Mutations in a minibinder against a Clostridium monooxygenase family protein

The target was an antibiotic biosynthesis monooxygenase family protein from Clostridium, possibly a single domain of it.

Target sequence: MFVVIVKNKVKVEGKEEYIDVSRKFASDMTKVDGCIDAKVLVSNQEEDVVLNYELWESEEVFKKYDGSVFLKYKPELREYFIGNITETFEV

Starting binder sequence: GSPEERLERLLDRVVDSAEDDPELADKAMEEAEELVEGAEDPKEFLPVLKEYLAKLYHRGDGANEEIDRAMDRIYSLAEKIKSQ

All structures and effects on binding were predicted by computation rather than measured.

Round 1 tested Asp72→Glu in helix 4 of the starting binder, which served as the reference. Asp72 packed against the target's Lys74 and formed salt bridges with Lys74 and Arg78. Predicted affinity was essentially unchanged, and the mutation was not kept. Glu72 retained these salt bridges, although the binder's Asp68 lost its bridge to Arg78 and its backbone hydrogen bond to Lys74. This basic patch apparently accepted either length of acidic side chain.

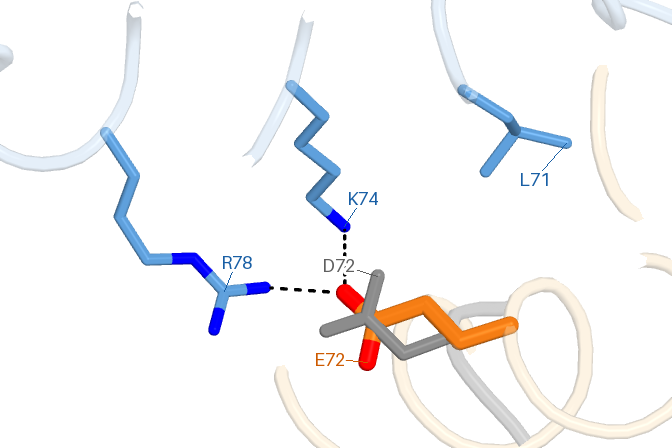
Asp72→Glu beside the target's Leu71, Lys74 and Arg78, with the old side chain in gray, the new one in orange and target residues in blue. The close-ups each come from a single predicted structure, whose polar contacts are dashed; the discussion ignores those that don't recur across predictions.

Round 2 combined Leu53→Ile/Ala54→Leu in helix 3, where Leu53 rested on the target's Leu71 and Ala54 on its Asp66. The variant came out far behind in the prediction and was dropped. It could not be placed reliably on the target. A leucine may have been too bulky for the space beside the Asp66 loop, but the two mutations were not separated here.

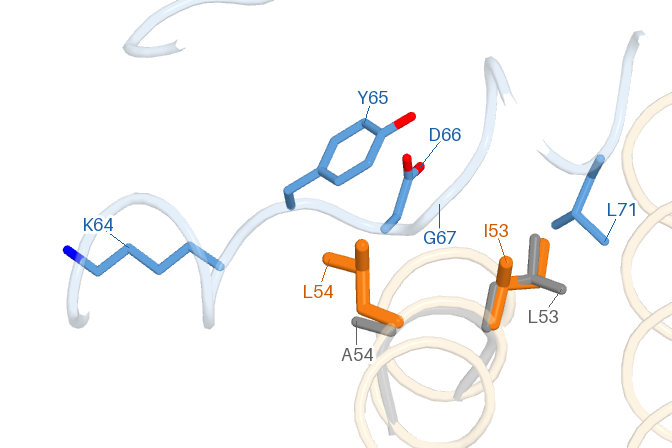
Ala54→Leu and Leu53→Ile laid onto the reference pose, near target residues Lys64 to Gly67 and Leu71.

In round 3, Leu53→Lys/Asp72→Tyr replaced the leucine touching the target's Leu71 and the aspartate paired with its Lys74 and Arg78. This was expected to be a much weaker binder, and the reference stood. No dependable bound arrangement emerged. Placing a charge beside a hydrophobic side chain and removing an acid from a basic patch could each have contributed.

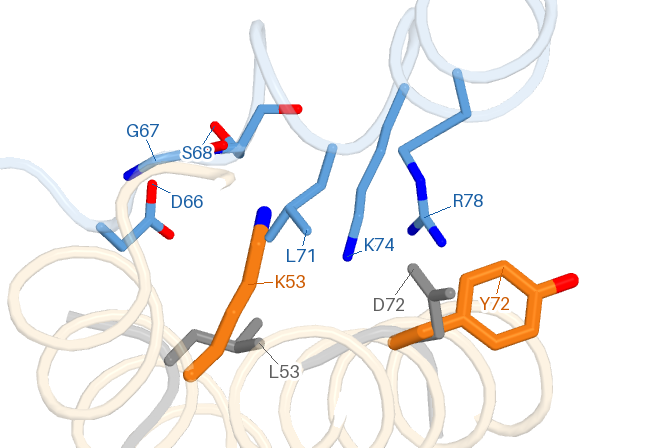
Asp72→Tyr and Leu53→Lys laid onto the reference pose, with the target's Asp66, Leu71, Lys74 and Arg78 among the residues drawn.

Round 4 introduced His58→Phe/Tyr75→Asn. In helix 3, His58 packed on the target's Phe62 and Lys63 and hydrogen-bonded to the backbone of Phe62, Lys63 and Tyr65. In helix 4, Tyr75 lay against the target's Leu71 and Lys72. Predicted affinity fell, and neither mutation was retained. Phe58 preserved the packing but, lacking ring nitrogens, made no hydrogen bonds, while Asn75 reached only Leu71. The binder's Tyr57 gained contact with Phe62, and its Ala54 left Asp66. The missing backbone bonds were a plausible cause, though a cost from Asn75 could not be excluded.

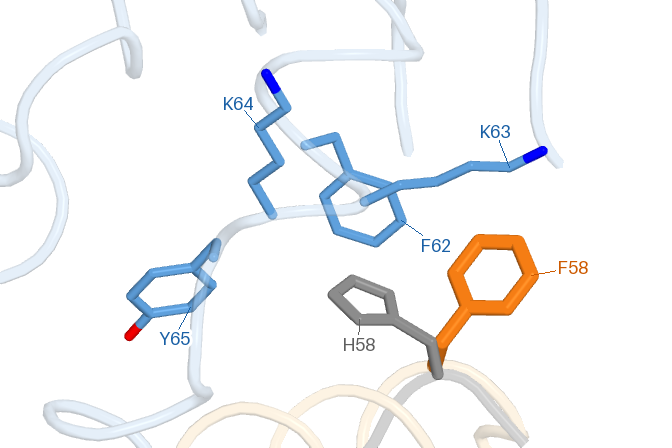
His58→Phe beside the target's Phe62, Lys63, Lys64 and Tyr65.

Round 5 applied Lys50→Ile/Tyr57→Leu to helix 3. Lys50 packed and formed a salt bridge with the target's Asp66, and Tyr57 covered its Tyr65, Gly67 and Phe70. The pair was expected to reduce affinity and was discarded. Both new residues touched the same partners, but Ile50 could not form the salt bridge. The binder's Ala54 also lost contact with Asp66, and its Asp68 lost the bridge to Lys74. Poorer charge pairing, or the loss of a flat ring against an aromatic surface, may have been responsible.

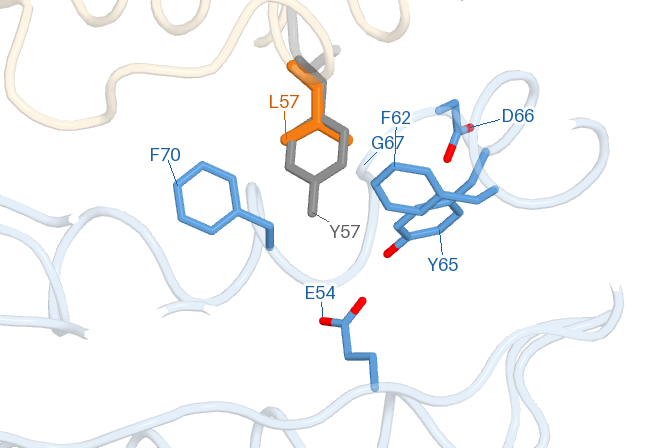
Tyr57→Leu near the target's Phe62, Tyr65, Asp66, Gly67 and Phe70.

Round 6 examined Leu53→Ala alone, shortening the side chain that met the target's Leu71. The mutation was expected to hurt, so the starting design remained the reference. The modelled placement of the variant was uncertain, suggesting that in this background the leucine's hydrophobic contact helped to seat the binder.

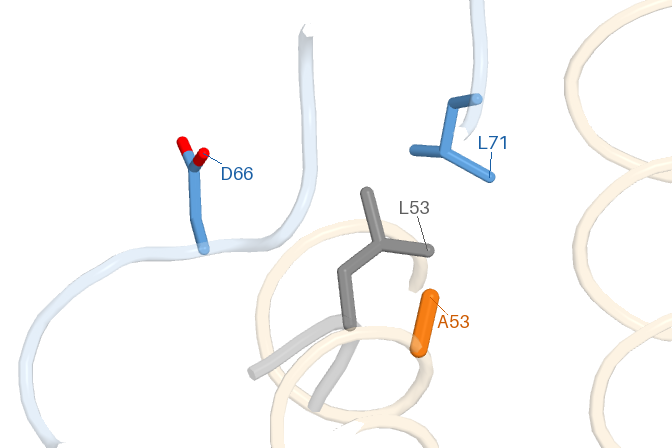
Leu53→Ala near the target's Asp66 and Leu71.

In round 7, Tyr57→Glu/Tyr75→Lys exchanged the tyrosine on the target's Tyr65, Gly67 and Phe70 together with the one on its Leu71 and Lys72. Predicted affinity fell sharply, and the variant was set aside. It had no well-defined position on the target. Charged side chains are costly to bury against nonpolar surfaces, and each also faced a nearby like charge, Asp66 for Glu57 and Lys72 for Lys75. Either mutation could have dominated.

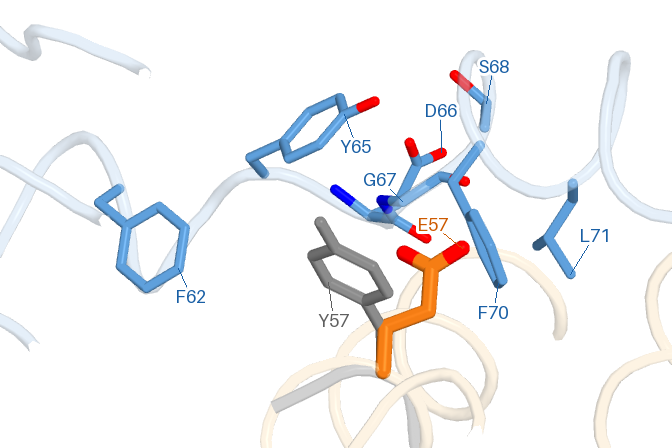
Tyr57→Glu laid onto the reference pose, near the target's Tyr65, Asp66, Gly67 and Phe70.

Round 8 paired Asp72→Glu/Tyr75→His, altering the acid that bridged to the target's Lys74 and Arg78 and the ring that touched its Leu71 and Lys72. The variant came out ahead in the prediction and became the reference. Glu72 bridged only to Lys74, His75 packed on Leu71, and the binder's Glu65 now formed salt bridges with Lys74 and Arg78. The binder's Asp68 gave up its salt bridge and backbone hydrogen bond to Lys74, and its Leu53 shifted from Leu71 to Asp66. Because Glu72 alone had been neutral, the gain probably came from His75 or from the combination. The smaller ring may have let helix 4 settle differently.

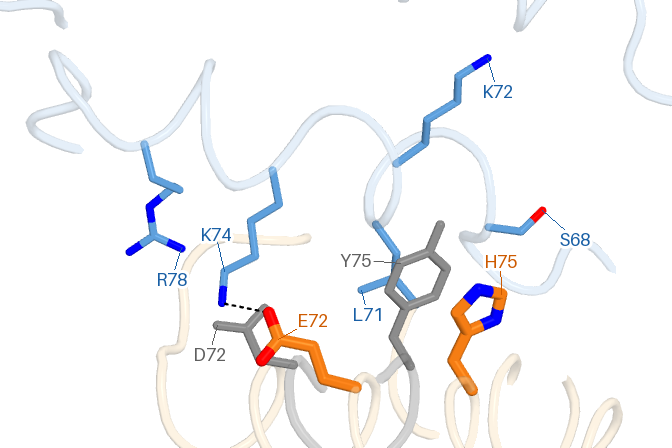
Tyr75→His and Asp72→Glu beside the target's Ser68, Leu71, Lys72, Lys74 and Arg78.

Round 9 applied Leu53→Ala to this reference, in which the leucine lay against the target's Asp66. Predicted affinity rose substantially, and the mutation was carried forward. Ala53 only grazed Asp66. The binder's Ala54 moved from Asp66 to Lys64 and its Tyr57 also left Asp66, while its Met71 gained contact with the target's Phe70 and its Glu72 with Leu71. The reversal from round 6 probably reflected the changed surroundings. A leucine that had once supplied a hydrophobic contact now faced an acidic residue, and trimming it may have allowed a closer fit.

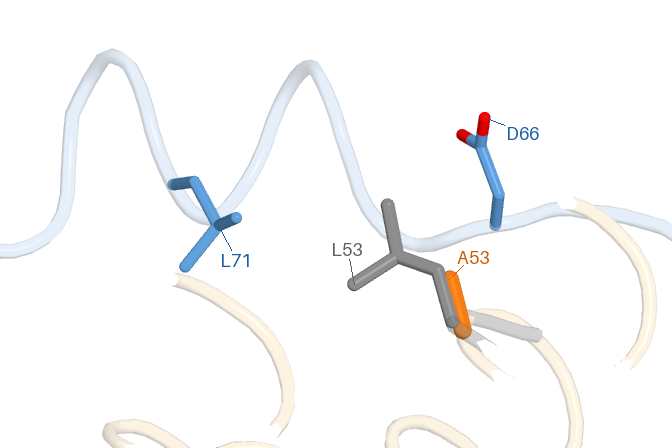
Leu53→Ala in the Glu72/His75 background, near the target's Asp66 and Leu71.

Round 10 tested Pro3→Ala in helix 1, where the proline had no persistent contact with the target. The variant finished level in the prediction and was not adopted. Ala3 likewise stayed clear of the interface.

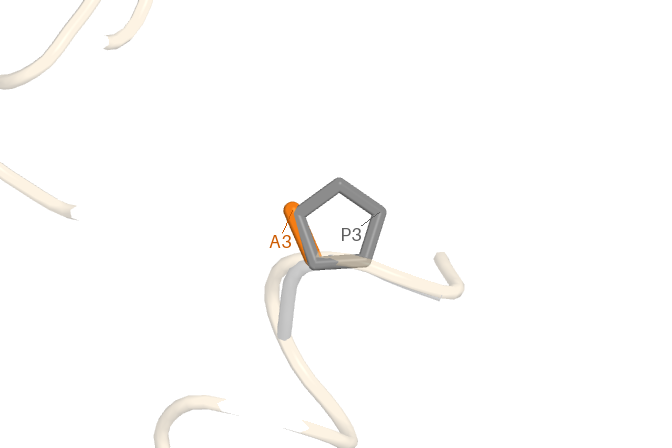
Pro3→Ala, with no target residue close enough to be drawn.

Round 11 reversed a charge in helix 2 with Lys27→Glu, at a residue that also lacked a steady target partner. Predicted affinity held about constant, and the reference was unchanged. Glu27 found no partner either, so the charge was presumably too distant to matter.

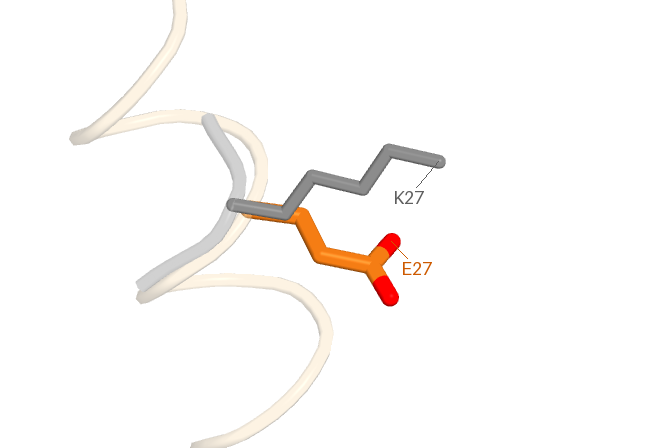
Lys27→Glu, with no target residue within drawing range.

In round 12, Ala54→Phe replaced the methyl group that packed on the target's Lys64. It was expected to reduce affinity severely and was rejected. No convincing complex was obtained, most likely because the ring did not fit between helix 3 and the target.

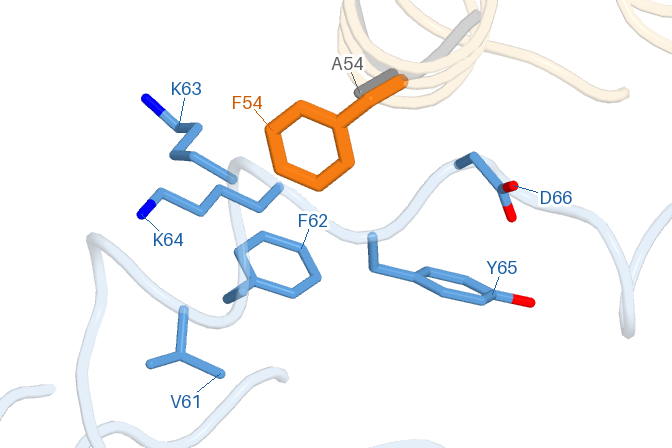
Ala54→Phe laid onto the reference pose, beside target residues Val61 to Asp66.

Round 13 tried Ala54→Leu at the same contact with the target's Lys64. This too was expected to be a far weaker binder, and alanine stayed. The bound position was again unresolved. The result pointed to a lack of room for aliphatic as well as aromatic bulk, and suggested that Leu54 could have accounted for round 2.

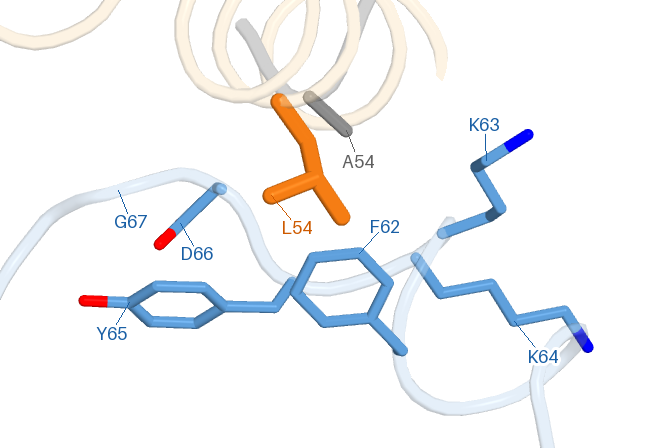
Ala54→Leu laid onto the reference pose, beside target residues Phe62 to Gly67.

Round 14 made Glu65→Lys/Asp68→Asn in helix 4. Glu65 formed salt bridges with the target's Lys74 and Arg78, while Asp68 bridged to Arg78 and packed on Phe70 and Lys74. The variant fell behind in the prediction and was not kept. Asn68 maintained the packing without the salt bridge, and Lys65 made only marginal contact with Arg78. Removing two negative charges and adding a positive one probably weakened attraction to the basic patch.

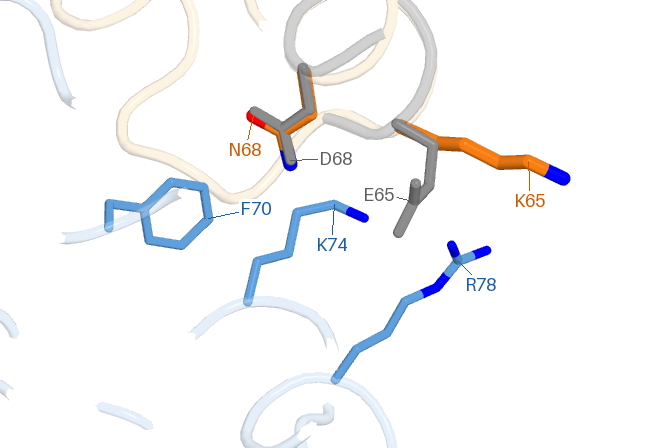
Asp68→Asn and Glu65→Lys beside the target's Phe70, Lys74 and Arg78.

Round 15 changed only the glutamate bridging to the target's Lys74 and Arg78, with Glu65→Tyr. The mutation was expected to hurt and was dropped. Tyr65 of the binder made no lasting contact, and its Asp68 no longer packed on Lys74. Since an uncharged replacement also scored behind the reference, the acid itself appeared to be useful.

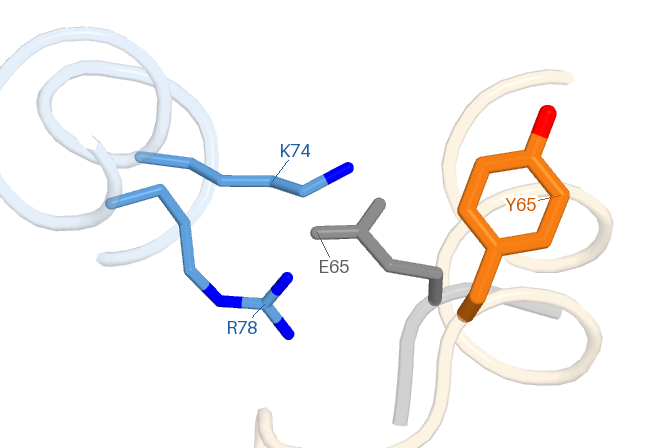
Glu65→Tyr near the target's Lys74 and Arg78.

Round 16 tested Ala54→Thr, a modest enlargement of the residue on the target's Lys64. Predicted affinity fell steeply, and the reference stood. Thr54 touched Lys64 and Asp66, and the binder's Tyr57 and Glu72 gained packing on Asp66 and Lys74, respectively. However, its Lys50 stopped packing on Asp66, its Ala63 left Phe81, and the backbone of its Asp61 lost a hydrogen bond to Asn84. Even a small branched side chain seemed to displace the binder, in line with the other mutations at this position.

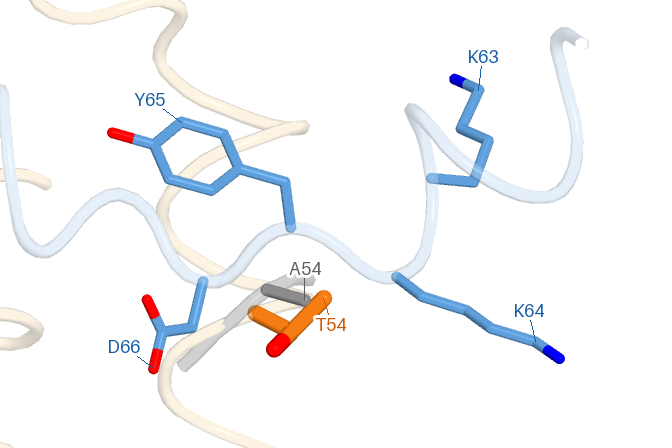
Ala54→Thr beside the target's Lys63, Lys64, Tyr65 and Asp66.

Round 17 combined Gly1→Ser/Ala63→Leu. The N-terminal glycine had no regular target contact, and Ala63, in the loop between helices 3 and 4, touched the target's Phe81. The pair was expected to enhance affinity and became the reference. Ser1 remained uninvolved, while Leu63 packed on Phe81 and the binder's Met71 gained contact with Gly67. The binder's Asp61 lost its backbone bond to Asn84, and its Asp68 lost the packing on Phe70 and the bridge to Arg78. Fuller hydrophobic coverage of Phe81 was a plausible explanation, although the mutations were not tested separately.

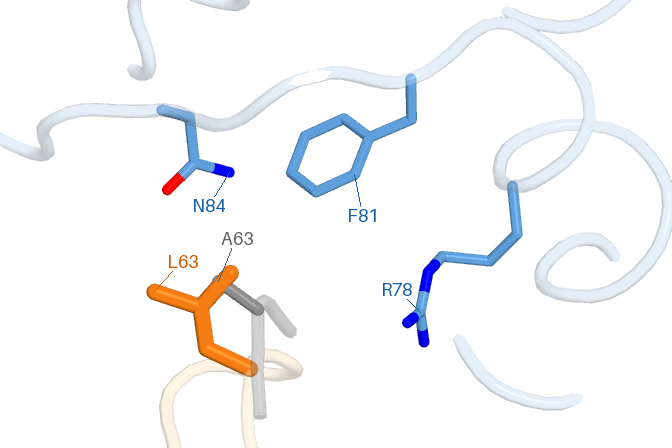
Ala63→Leu near the target's Arg78, Phe81 and Asn84.

The best design overall carried Gly1→Ser/Leu53→Ala/Ala63→Leu/Asp72→Glu/Tyr75→His. It came out far ahead of the starting design in the prediction, with a confidently modelled interface.

Final binder sequence: SSPEERLERLLDRVVDSAEDDPELADKAMEEAEELVEGAEDPKEFLPVLKEYAAKLYHRGDGLNEEIDRAMERIHSLAEKIKSQ

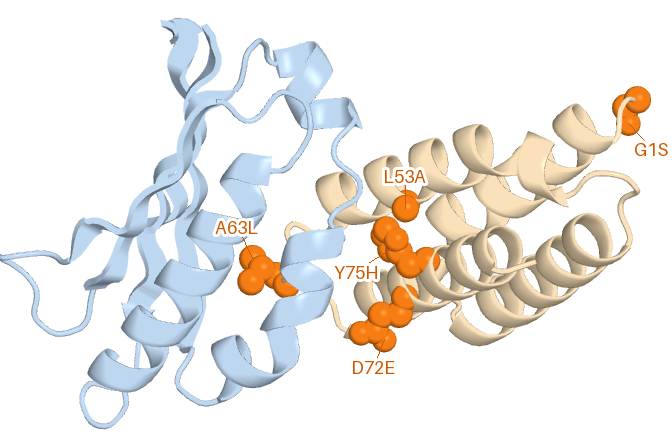
The whole final complex, with the target in pale blue, the binder in pale orange and side chains that differ from the start as orange spheres.

Along helix 3, the predictions favored a very small residue at binder position 54, where alanine met the target's Lys64 and threonine, leucine and phenylalanine were all strongly disfavored. They also supported keeping Lys50 to pair with the target's Asp66, the Tyr57 ring over Tyr65, Gly67 and Phe70, and His58 to hydrogen-bond to the target backbone, although these three were only mutated in pairs. Alanine was preferred at position 53 only after Glu72 and His75 were in place.

Along helix 4, the predictions favored acids facing the target's basic patch, with Glu65 bridging to Lys74 and Arg78 and Asp68 to Lys74. The binder's Met71, Glu72 and His75 packed around the target's Leu71, and in the final model His75 also touched Ser68 and Asp66 and hydrogen-bonded to the Asp66 backbone. A larger hydrophobic side chain at binder position 63 appeared to suit Phe81, whereas the mutations at positions 3 and 27 made little difference. The predictions argued against added bulk at position 54, against losing the acid at position 65 and, less directly, against placing charges on the nonpolar surface around the target's Phe70 and Leu71.